Engineer: The target is a RelE/StbE family addiction module toxin from Bacteroides: MKIQYDIEAKRQIGEIFKYGKMKFGVQTALKYKEKLREKISTLKQNPLIGNIEWLLTDEEHEYRFLLVKPYKIIYSIKGDIIRIHLFWHIHRNPDILKDYPIGVCEEVSPYGKM

The starting antibody Fv is: VH: QVQLQESGPGLVKPSETLSLTCTVSGFSISRAFVHWVRQAPGKGLEWLGVIYRDSIIYYNTPFTSRLTISVDTSKNQFSLKLSSVTAADTAVYYCARSRLMALAHWGQGTLVTVSS VL: EIVLTQSPDFQSVTPKEKVTITCRASQSVYSFLHWYQQKPDQSPKLLIKHAKTLASGIPSRFSGSGSGTDFTLTINSLEAEDAATYYCQQSLEFPLTFGQGTKLEIK

Predicted structure:
């Protein structure tokens, strides 16, 4: 299994690290970033370990998450690829997650959201 | 076209296991969130649990030790088993299908009476 | 667990009048609040989803409003067939919970 990060997920990792460094110092931010990386790496051997994200899952698309508080790591599986879509802070308004435009940053396609 | 229908015995003795089946049509049970809900006579609605495919998403807390929800995709059915029943488990039992956890489609319900 | 408290428990109403039923959540559920109608000896029927959205096939005299902790179901001009028990339900977190119900009767 291969792990790929969507553009939005890469951006969010950067924001999480920047905030963590400013608020708690660089060593704490690095430790948390490594905790995220370690958690994501467990998907290579057990891609179905994450809980179902019911806010995003429908009959055509299944989304899962791993929890590293305070973030959900939202991912999906397509063939042999594990796609990391976004890092979701659990205290954010869940209406925003329900309506989140997953795939816009992944596909440069004007048809993907019609 | 979406249909759900509960079936099972209407009478169960105390301490035994209540067992119900929900037969569905018009949607794929393996790609849907399906629930059990019950209603004691003259009382309100009580949510029991939800399953997605063959994975339990959540059992309601008072029922975690007694409740089993399962799916048989080959028969397009899902089932409820509630062990060690008492008179307090007398209720109409409904199965339901949700979208974003709003229960849009309900079965007609089946009354189960727990009595000696 | 999120508790939903409906008001009133019971209301006797005259046809063609406006009816308002409230649901208060013990903590914010944002817009994750749904309304059901249950007639005697029938299964519940979804009326309003996500606080404000009318479910398929529901007459436009029904409407929902509110967000956060305070929600209202409105029947703008009551018809005889609207005599039923009404429930709110939250889906923000598990376990899913229902309000205790509001029974409407025709005078």
């Amino acid at each position: 299994m291969k792990i790929q990060y969507d553009i939005e997920a890469k951006r969010q990792i950067g924001e999480i690290f920047k905030y963590g460094k400013m608020k708690f110092g660089v060593q704490t931010a690095l430790k948390y970033k490594e905790k995220l990386r370690e958690k994501i790496s467990t998907l290579k051997q057990n891609p179905l370990i994450g809980n179902i994200e019911w806010l995003l899952t429908d009959e055509e698309h299944e989304y899962r998450f791993l929890l590293v508080k305070p973030y959900k790591i939202i991912y999906s599986i397509k063939g042999d690829i594990i796609r990391i879509h976004l890092f979701w802070h659990i205290h954010r308004n869940p209406d925003i997650l329900k309506d989140y435009p997953i795939g816009v940053c992944e596909e440069v396609s004007p048809y993907g959201k019609m | 076209q979406v249909q759900l229908q509960e079936s099972g015995p209407g009478l169960v003795k105390p301490s035994e296991t209540l067992s119900l089946t929900c037969t569905v049509s018009g949607f794929s049970i393996s790609r849907a969130f399906v629930h059990w809900v019950r209603q004691a006579p003259g009382k309100g609605l009580e949510w029991l649990g939800v399953i997605y495919r063959d994975s339990i998403i959540y059992y309601n807390t008072p029922f975690t030790s007694r409740l089993t929800i399962s799916v048989d995709t080959s028969k397009n059915q899902f089932s409820l088993k509630l062990s060690s029943v008492t008179a307090a488990d007398t209720a109409v039992y409904y199965c339901a299908r949700s979208r974003l956890m709003a229960l849009a489609h309900w079965g007609q319900g089946t009354l189960v009476t727990v009595s000696s | 667990e999120i508790v939903l408290t409906q008001s009133p428990d019971f209301q006797s109403v005259t046809p063609k009048e406006k009816v308002t039923i409230t649901c208060r959540a013990s903590q914010s559920v944002y817009s994750f609040l749904h309304w059901y109608q249950q007639k005697p000896d029938q299964s519940p029927k979804l009326l309003i989803k996500h606080a404000k959205t009318l479910a398929s096939g529901i007459p436009s005299r029904f409407s929902g409003s509110g967000s956060g902790t305070d929600f209202t179901l409105t029947i703008n001009s009551l018809e005889a067939e609207d005599a039923a028990t009404y429930y709110c339900q939250q889906s923000l977190e598990f376990p899913l919970t229902f309000g205790q119900g509001t029974k409407l009767e025709i005078k």

Analyst: Every structure and binding effect here is computed rather than measured.

Engineer: Numbering each chain sequentially, the first edit is VL Tyr30Asn. The tyrosine rests against target Asn93 and Pro94. What happens?

Analyst: The variant is a much poorer predicted binder. It has no reliable bound model, but a small amide probably cannot replace a broad ring lying against proline.

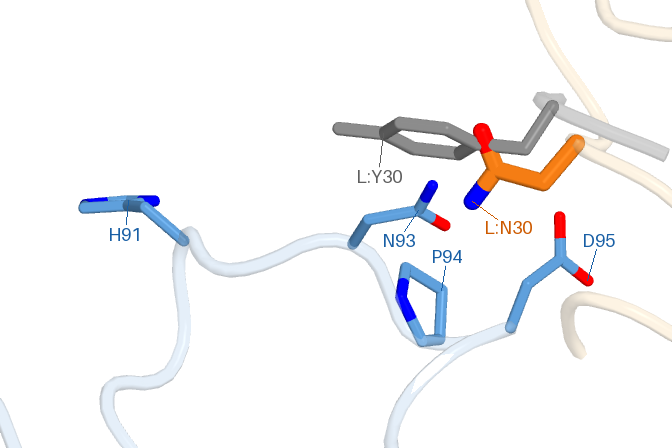
VL Tyr30Asn, with the old side chain gray, the new one orange, and target His91, Asn93, Pro94 and Asp95 blue. Here and below, any dashes link polar atoms that lie close in one sampled model; the text counts only contacts that most of the models share.

Engineer: What about VH Tyr52Phe with VH Leu100Asp? Tyr52 touches target Ile52 and Thr57 and hydrogen-bonds to Glu62, while Leu100 only grazes target Trp54 and Leu55.

Analyst: The pair comes out far behind in the prediction, with no dependable pose. Losing the hydroxyl or placing a charge beside hydrophobic residues could each hurt, and this trial cannot separate them.

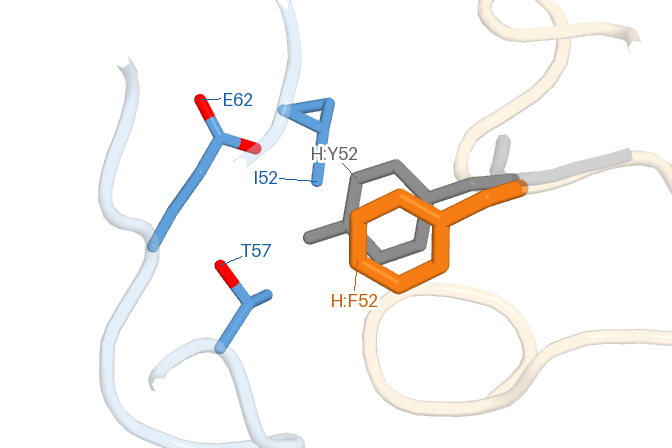
VH Tyr52Phe, overlaid on the parent's pose, with target Ile52, Thr57 and Glu62.

Engineer: Next are VH Phe33Trp and VL Phe32Tyr together. Phe33 meets target Ile52, Trp54 and Thr57, and Phe32 meets target Leu55, Pro94, Asp95 and Lys98.

Analyst: This is a far poorer predicted binder, and its placement is uncertain. Extra bulk or a new hydroxyl may disturb closely fitted rings, though neither edit can be blamed individually.

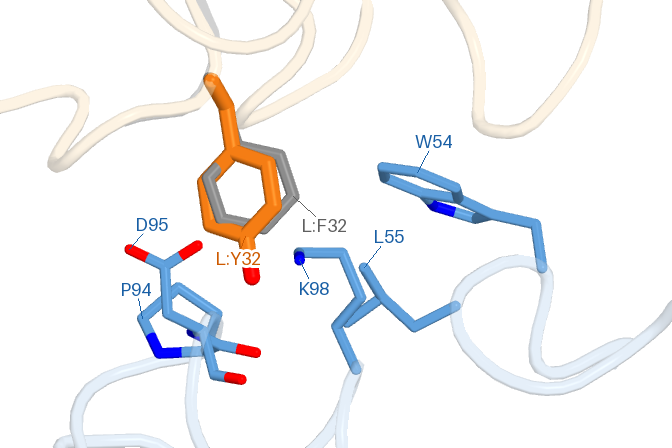
VL Phe32Tyr, overlaid on the parent's pose, with target Trp54, Leu55, Pro94, Asp95 and Lys98.

Engineer: How does VH Tyr52His fare, replacing the ring against target Ile52, Thr57 and Glu62?

Analyst: It falls far behind in the prediction and yields no trustworthy complex. Histidine can hydrogen-bond, but it is shorter and more polar, so it may neither reach Glu62 nor cover Ile52 well.

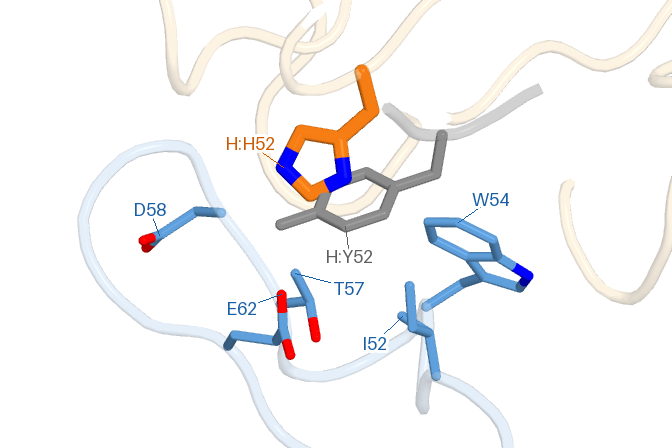
VH Tyr52His with target Ile52, Trp54, Thr57, Asp58 and Glu62.

Engineer: And VH Arg31Asn, where the arginine lies against target Glu59?

Analyst: A much poorer predicted binder results. Its contacts cannot be assigned with confidence, but this acidic loop plausibly prefers a long, positive side chain to a short, neutral one.

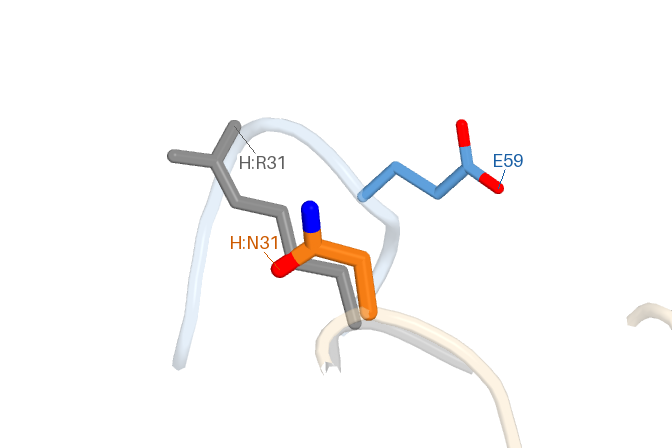
VH Arg31Asn, overlaid on the parent's pose, with target Glu59.

Engineer: VH Tyr58Gln changes a CDR-H2 residue with no persistent target contact. What follows?

Analyst: It comes out ahead in the prediction and becomes the parent sequence. Glutamine makes no lasting contact either, so the contacts do not explain the gain.

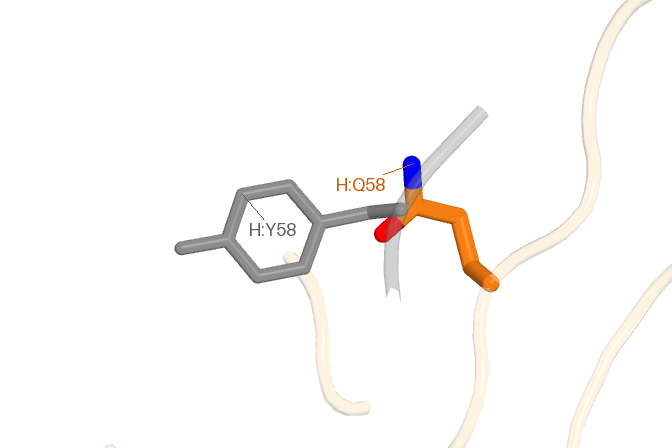
VH Tyr58Gln, with no target residue near enough to draw.

Engineer: What about VL Phe94Tyr, in CDR-L3? The phenylalanine leans on target Trp54.

Analyst: The prediction puts it far behind the new parent sequence, without a reliable pose. Only a hydroxyl is added, which suggests that a polar group at the ring's tip is poorly accommodated.

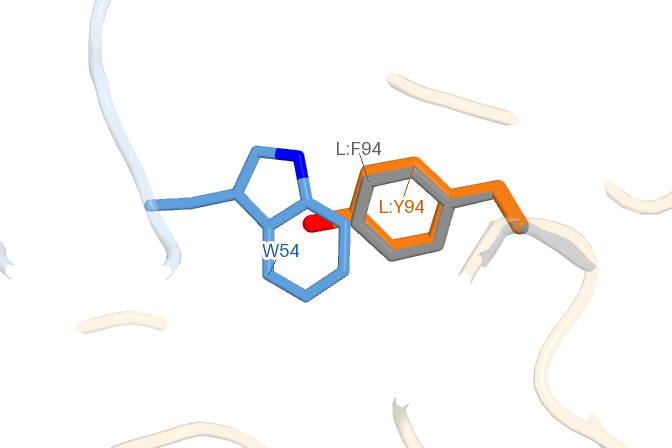
VL Phe94Tyr, overlaid on the parent's pose, with target Trp54.

Engineer: Now VH Tyr52Phe comes alone, at the tyrosine that hydrogen-bonds to target Glu62.

Analyst: It is a poorer predicted binder. The ring keeps target Ile52 and Thr57 but loses Glu62, so the hydroxyl appears to matter. New links from VH Arg31 and Arg99 to target Glu59 do not make up the difference. The larger drop earlier hints that VH Leu100Asp carried its own cost, although the parent sequence differs.

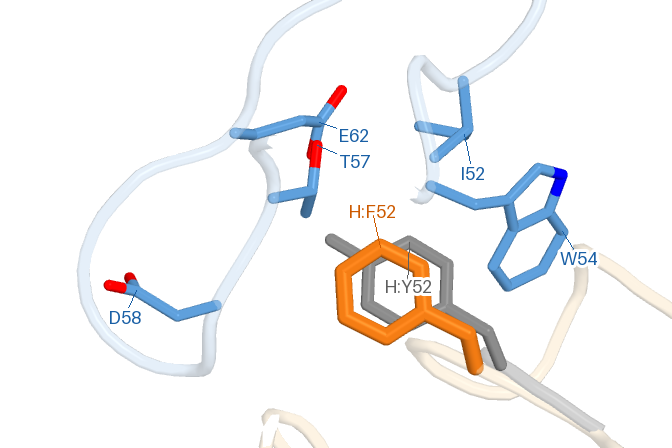
VH Tyr52Phe with target Ile52, Trp54, Thr57, Asp58 and Glu62.

Engineer: What does VL Phe32Trp do, where the ring sits among target Leu55, Pro94, Asp95 and Lys98?

Analyst: That variant comes out behind in the prediction. Tryptophan retains Leu55 and Lys98 and hydrogen-bonds to Asp95, but gives up Pro94. The smaller ring's fit seems worth more than the added bond.

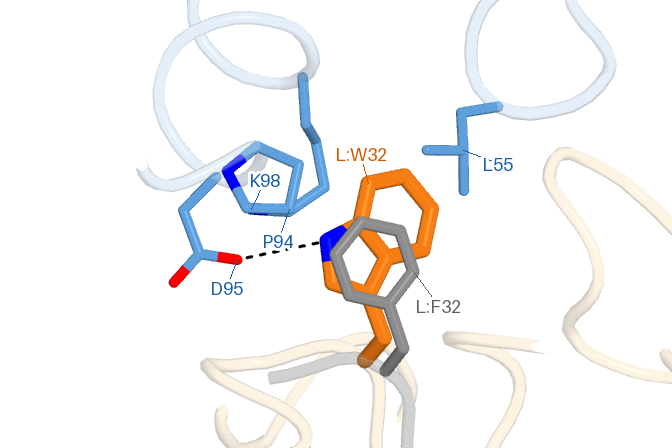
VL Phe32Trp with target Leu55, Pro94, Asp95 and Lys98.

Engineer: And VH Met101His, in CDR-H3? The methionine touches target Trp54.

Analyst: This is a better predicted binder, and the edit joins the parent sequence. Histidine hydrogen-bonds to the backbone of target Trp54 and Leu55 and nestles against both, as well as Lys98. A compact ring with polar nitrogens probably suits this mix of hydrophobic side chains and available backbone. Elsewhere, the VL Ser91 backbone bonds to target Trp54, while target Ile52 gains contact with VH Phe33 and Ile57 and loses VH Ile56.

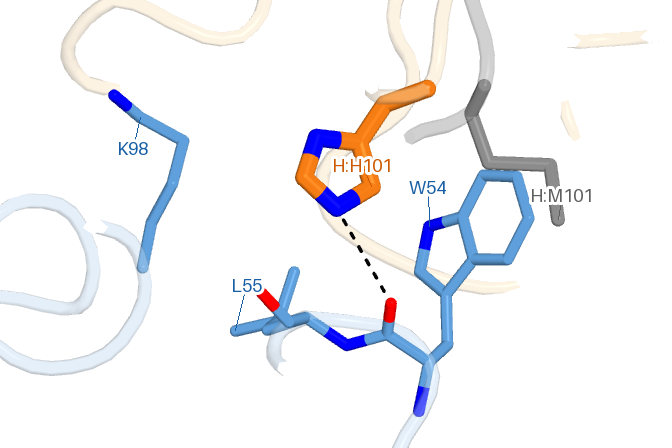
VH Met101His with target Trp54, Leu55 and Lys98.

Engineer: VL Tyr30Asp returns to the tyrosine beside target Asn93 and Pro94. How does it compare?

Analyst: It lands far behind in the prediction. Aspartate keeps Pro94, loses Asn93 and brings a negative charge near target Asp95. VH Arg53 also ends up near the like-charged target Arg64, and VH Arg31 loses a salt bridge to target Glu60. Repulsion may contribute, but neutral asparagine also fares badly, so the missing ring is the likely shared cause.

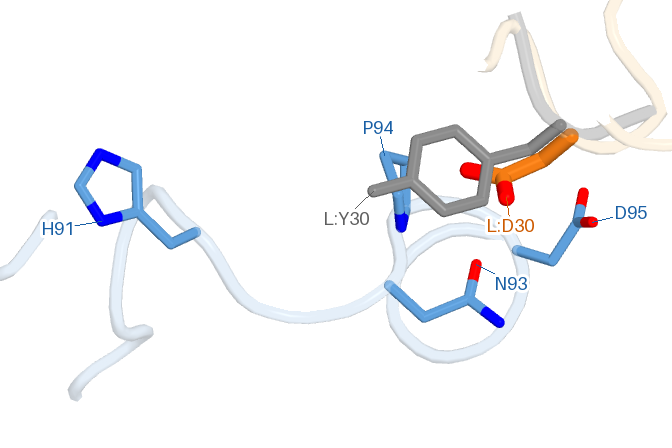
VL Tyr30Asp with target His91, Asn93, Pro94 and Asp95.

Engineer: What of VH Arg97Asn? The arginine forms a salt bridge with target Glu59.

Analyst: The result is a poorer predicted binder. Asparagine holds no stable contact, and the bridge from VH Arg31 to target Glu60 disappears. VH Arg99 pairs with Glu59 instead, apparently an incomplete substitute.

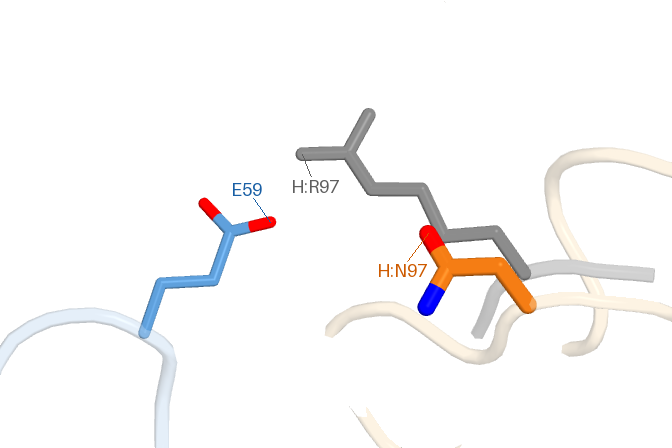
VH Arg97Asn with target Glu59.

Engineer: Next, VH Ile56Leu comes with VL Ala55Glu. Neither old residue consistently touches the target in the parent sequence.

Analyst: Together they come out ahead in the prediction, and both are carried forward. VH Leu56 and Ser55 now lie against target Ile52, and Ser55 hydrogen-bonds to target Arg64. VH Ile57 leaves Ile52, and VH Arg31 loses its bridge to target Glu60. VL Glu55 makes no lasting contact, so repacking around Ile52 is a plausible explanation, but neither edit is tested alone.

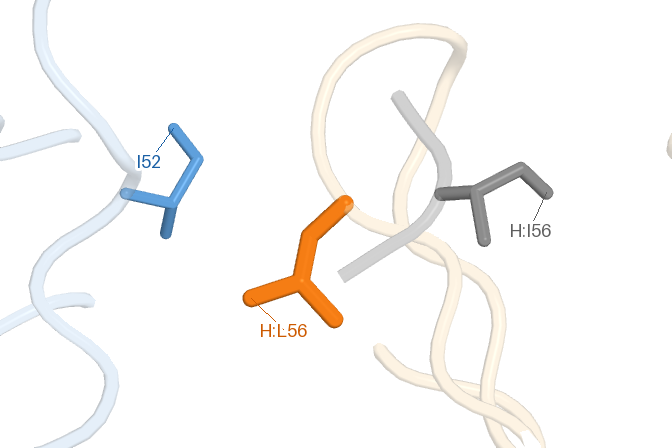
VH Ile56Leu with target Ile52.

Engineer: How about VL Phe94Trp, again at the ring against target Trp54?

Analyst: It is about level in the prediction, and the parent sequence keeps phenylalanine. Tryptophan maintains the Trp54 contact. Since a larger ring is tolerated, tyrosine's trouble more likely comes from its hydroxyl than from size alone.

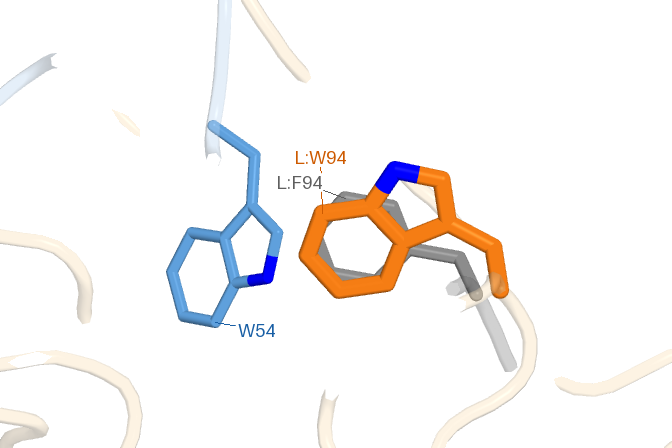
VL Phe94Trp with target Trp54.

Engineer: VH Gln58Tyr restores the starting residue where glutamine has no regular target contact. What happens?

Analyst: Predicted binding is essentially unchanged, so glutamine stays. Tyrosine still has no steady partner on the target. Glutamine's earlier advantage does not show in this background, and the contacts offer no reason why.

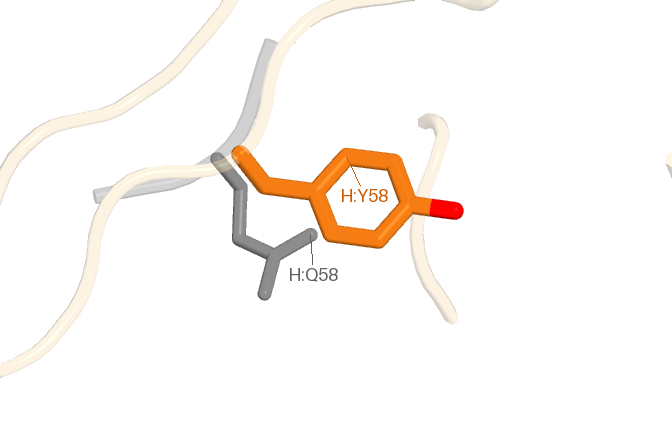
VH Gln58Tyr, with no target residue near enough to draw.

Engineer: Which design ranks best overall?

Analyst: The one carrying VH Ile56Leu, Tyr58Gln and Met101His with VL Ala55Glu, a far better predicted binder than the start, with a confidently modelled interface: VH: QVQLQESGPGLVKPSETLSLTCTVSGFSISRAFVHWVRQAPGKGLEWLGVIYRDSLIQYNTPFTSRLTISVDTSKNQFSLKLSSVTAADTAVYYCARSRLHALAHWGQGTLVTVSS VL: EIVLTQSPDFQSVTPKEKVTITCRASQSVYSFLHWYQQKPDQSPKLLIKHAKTLESGIPSRFSGSGSGTDFTLTINSLEAEDAATYYCQQSLEFPLTFGQGTKLEIK

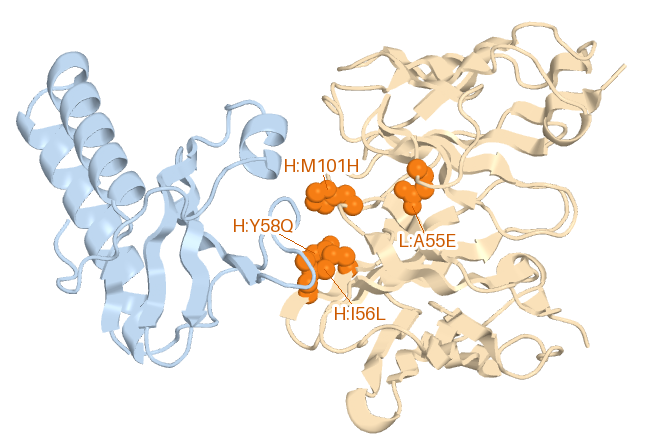
The whole final complex, with the target pale blue, the binder pale orange and side chains that differ from the start as orange spheres.

Engineer: What does this target want from a binder?

Analyst: The predictions favor close packing over the target loop bearing Ile52, Trp54 and Leu55. Histidine at VH 101 combines that packing with backbone hydrogen bonds, and phenylalanine or tryptophan suits VL 94. VH Phe33 and Leu56 also cover this patch, though their separate contributions are untested.

For the target's acidic residues, they favor arginines at VH 31 and 97 beside Glu59, and tyrosine at VH 52 bonding to Glu62. Around target Pro94, they favor tyrosine at VL 30 and phenylalanine at VL 32.

They disfavor short polar or acidic residues at VL 30, asparagine in place of either arginine, phenylalanine or histidine at VH 52, tyrosine at VL 94, and tryptophan at VL 32. An added hydrogen bond appears most useful when the existing packing survives with it.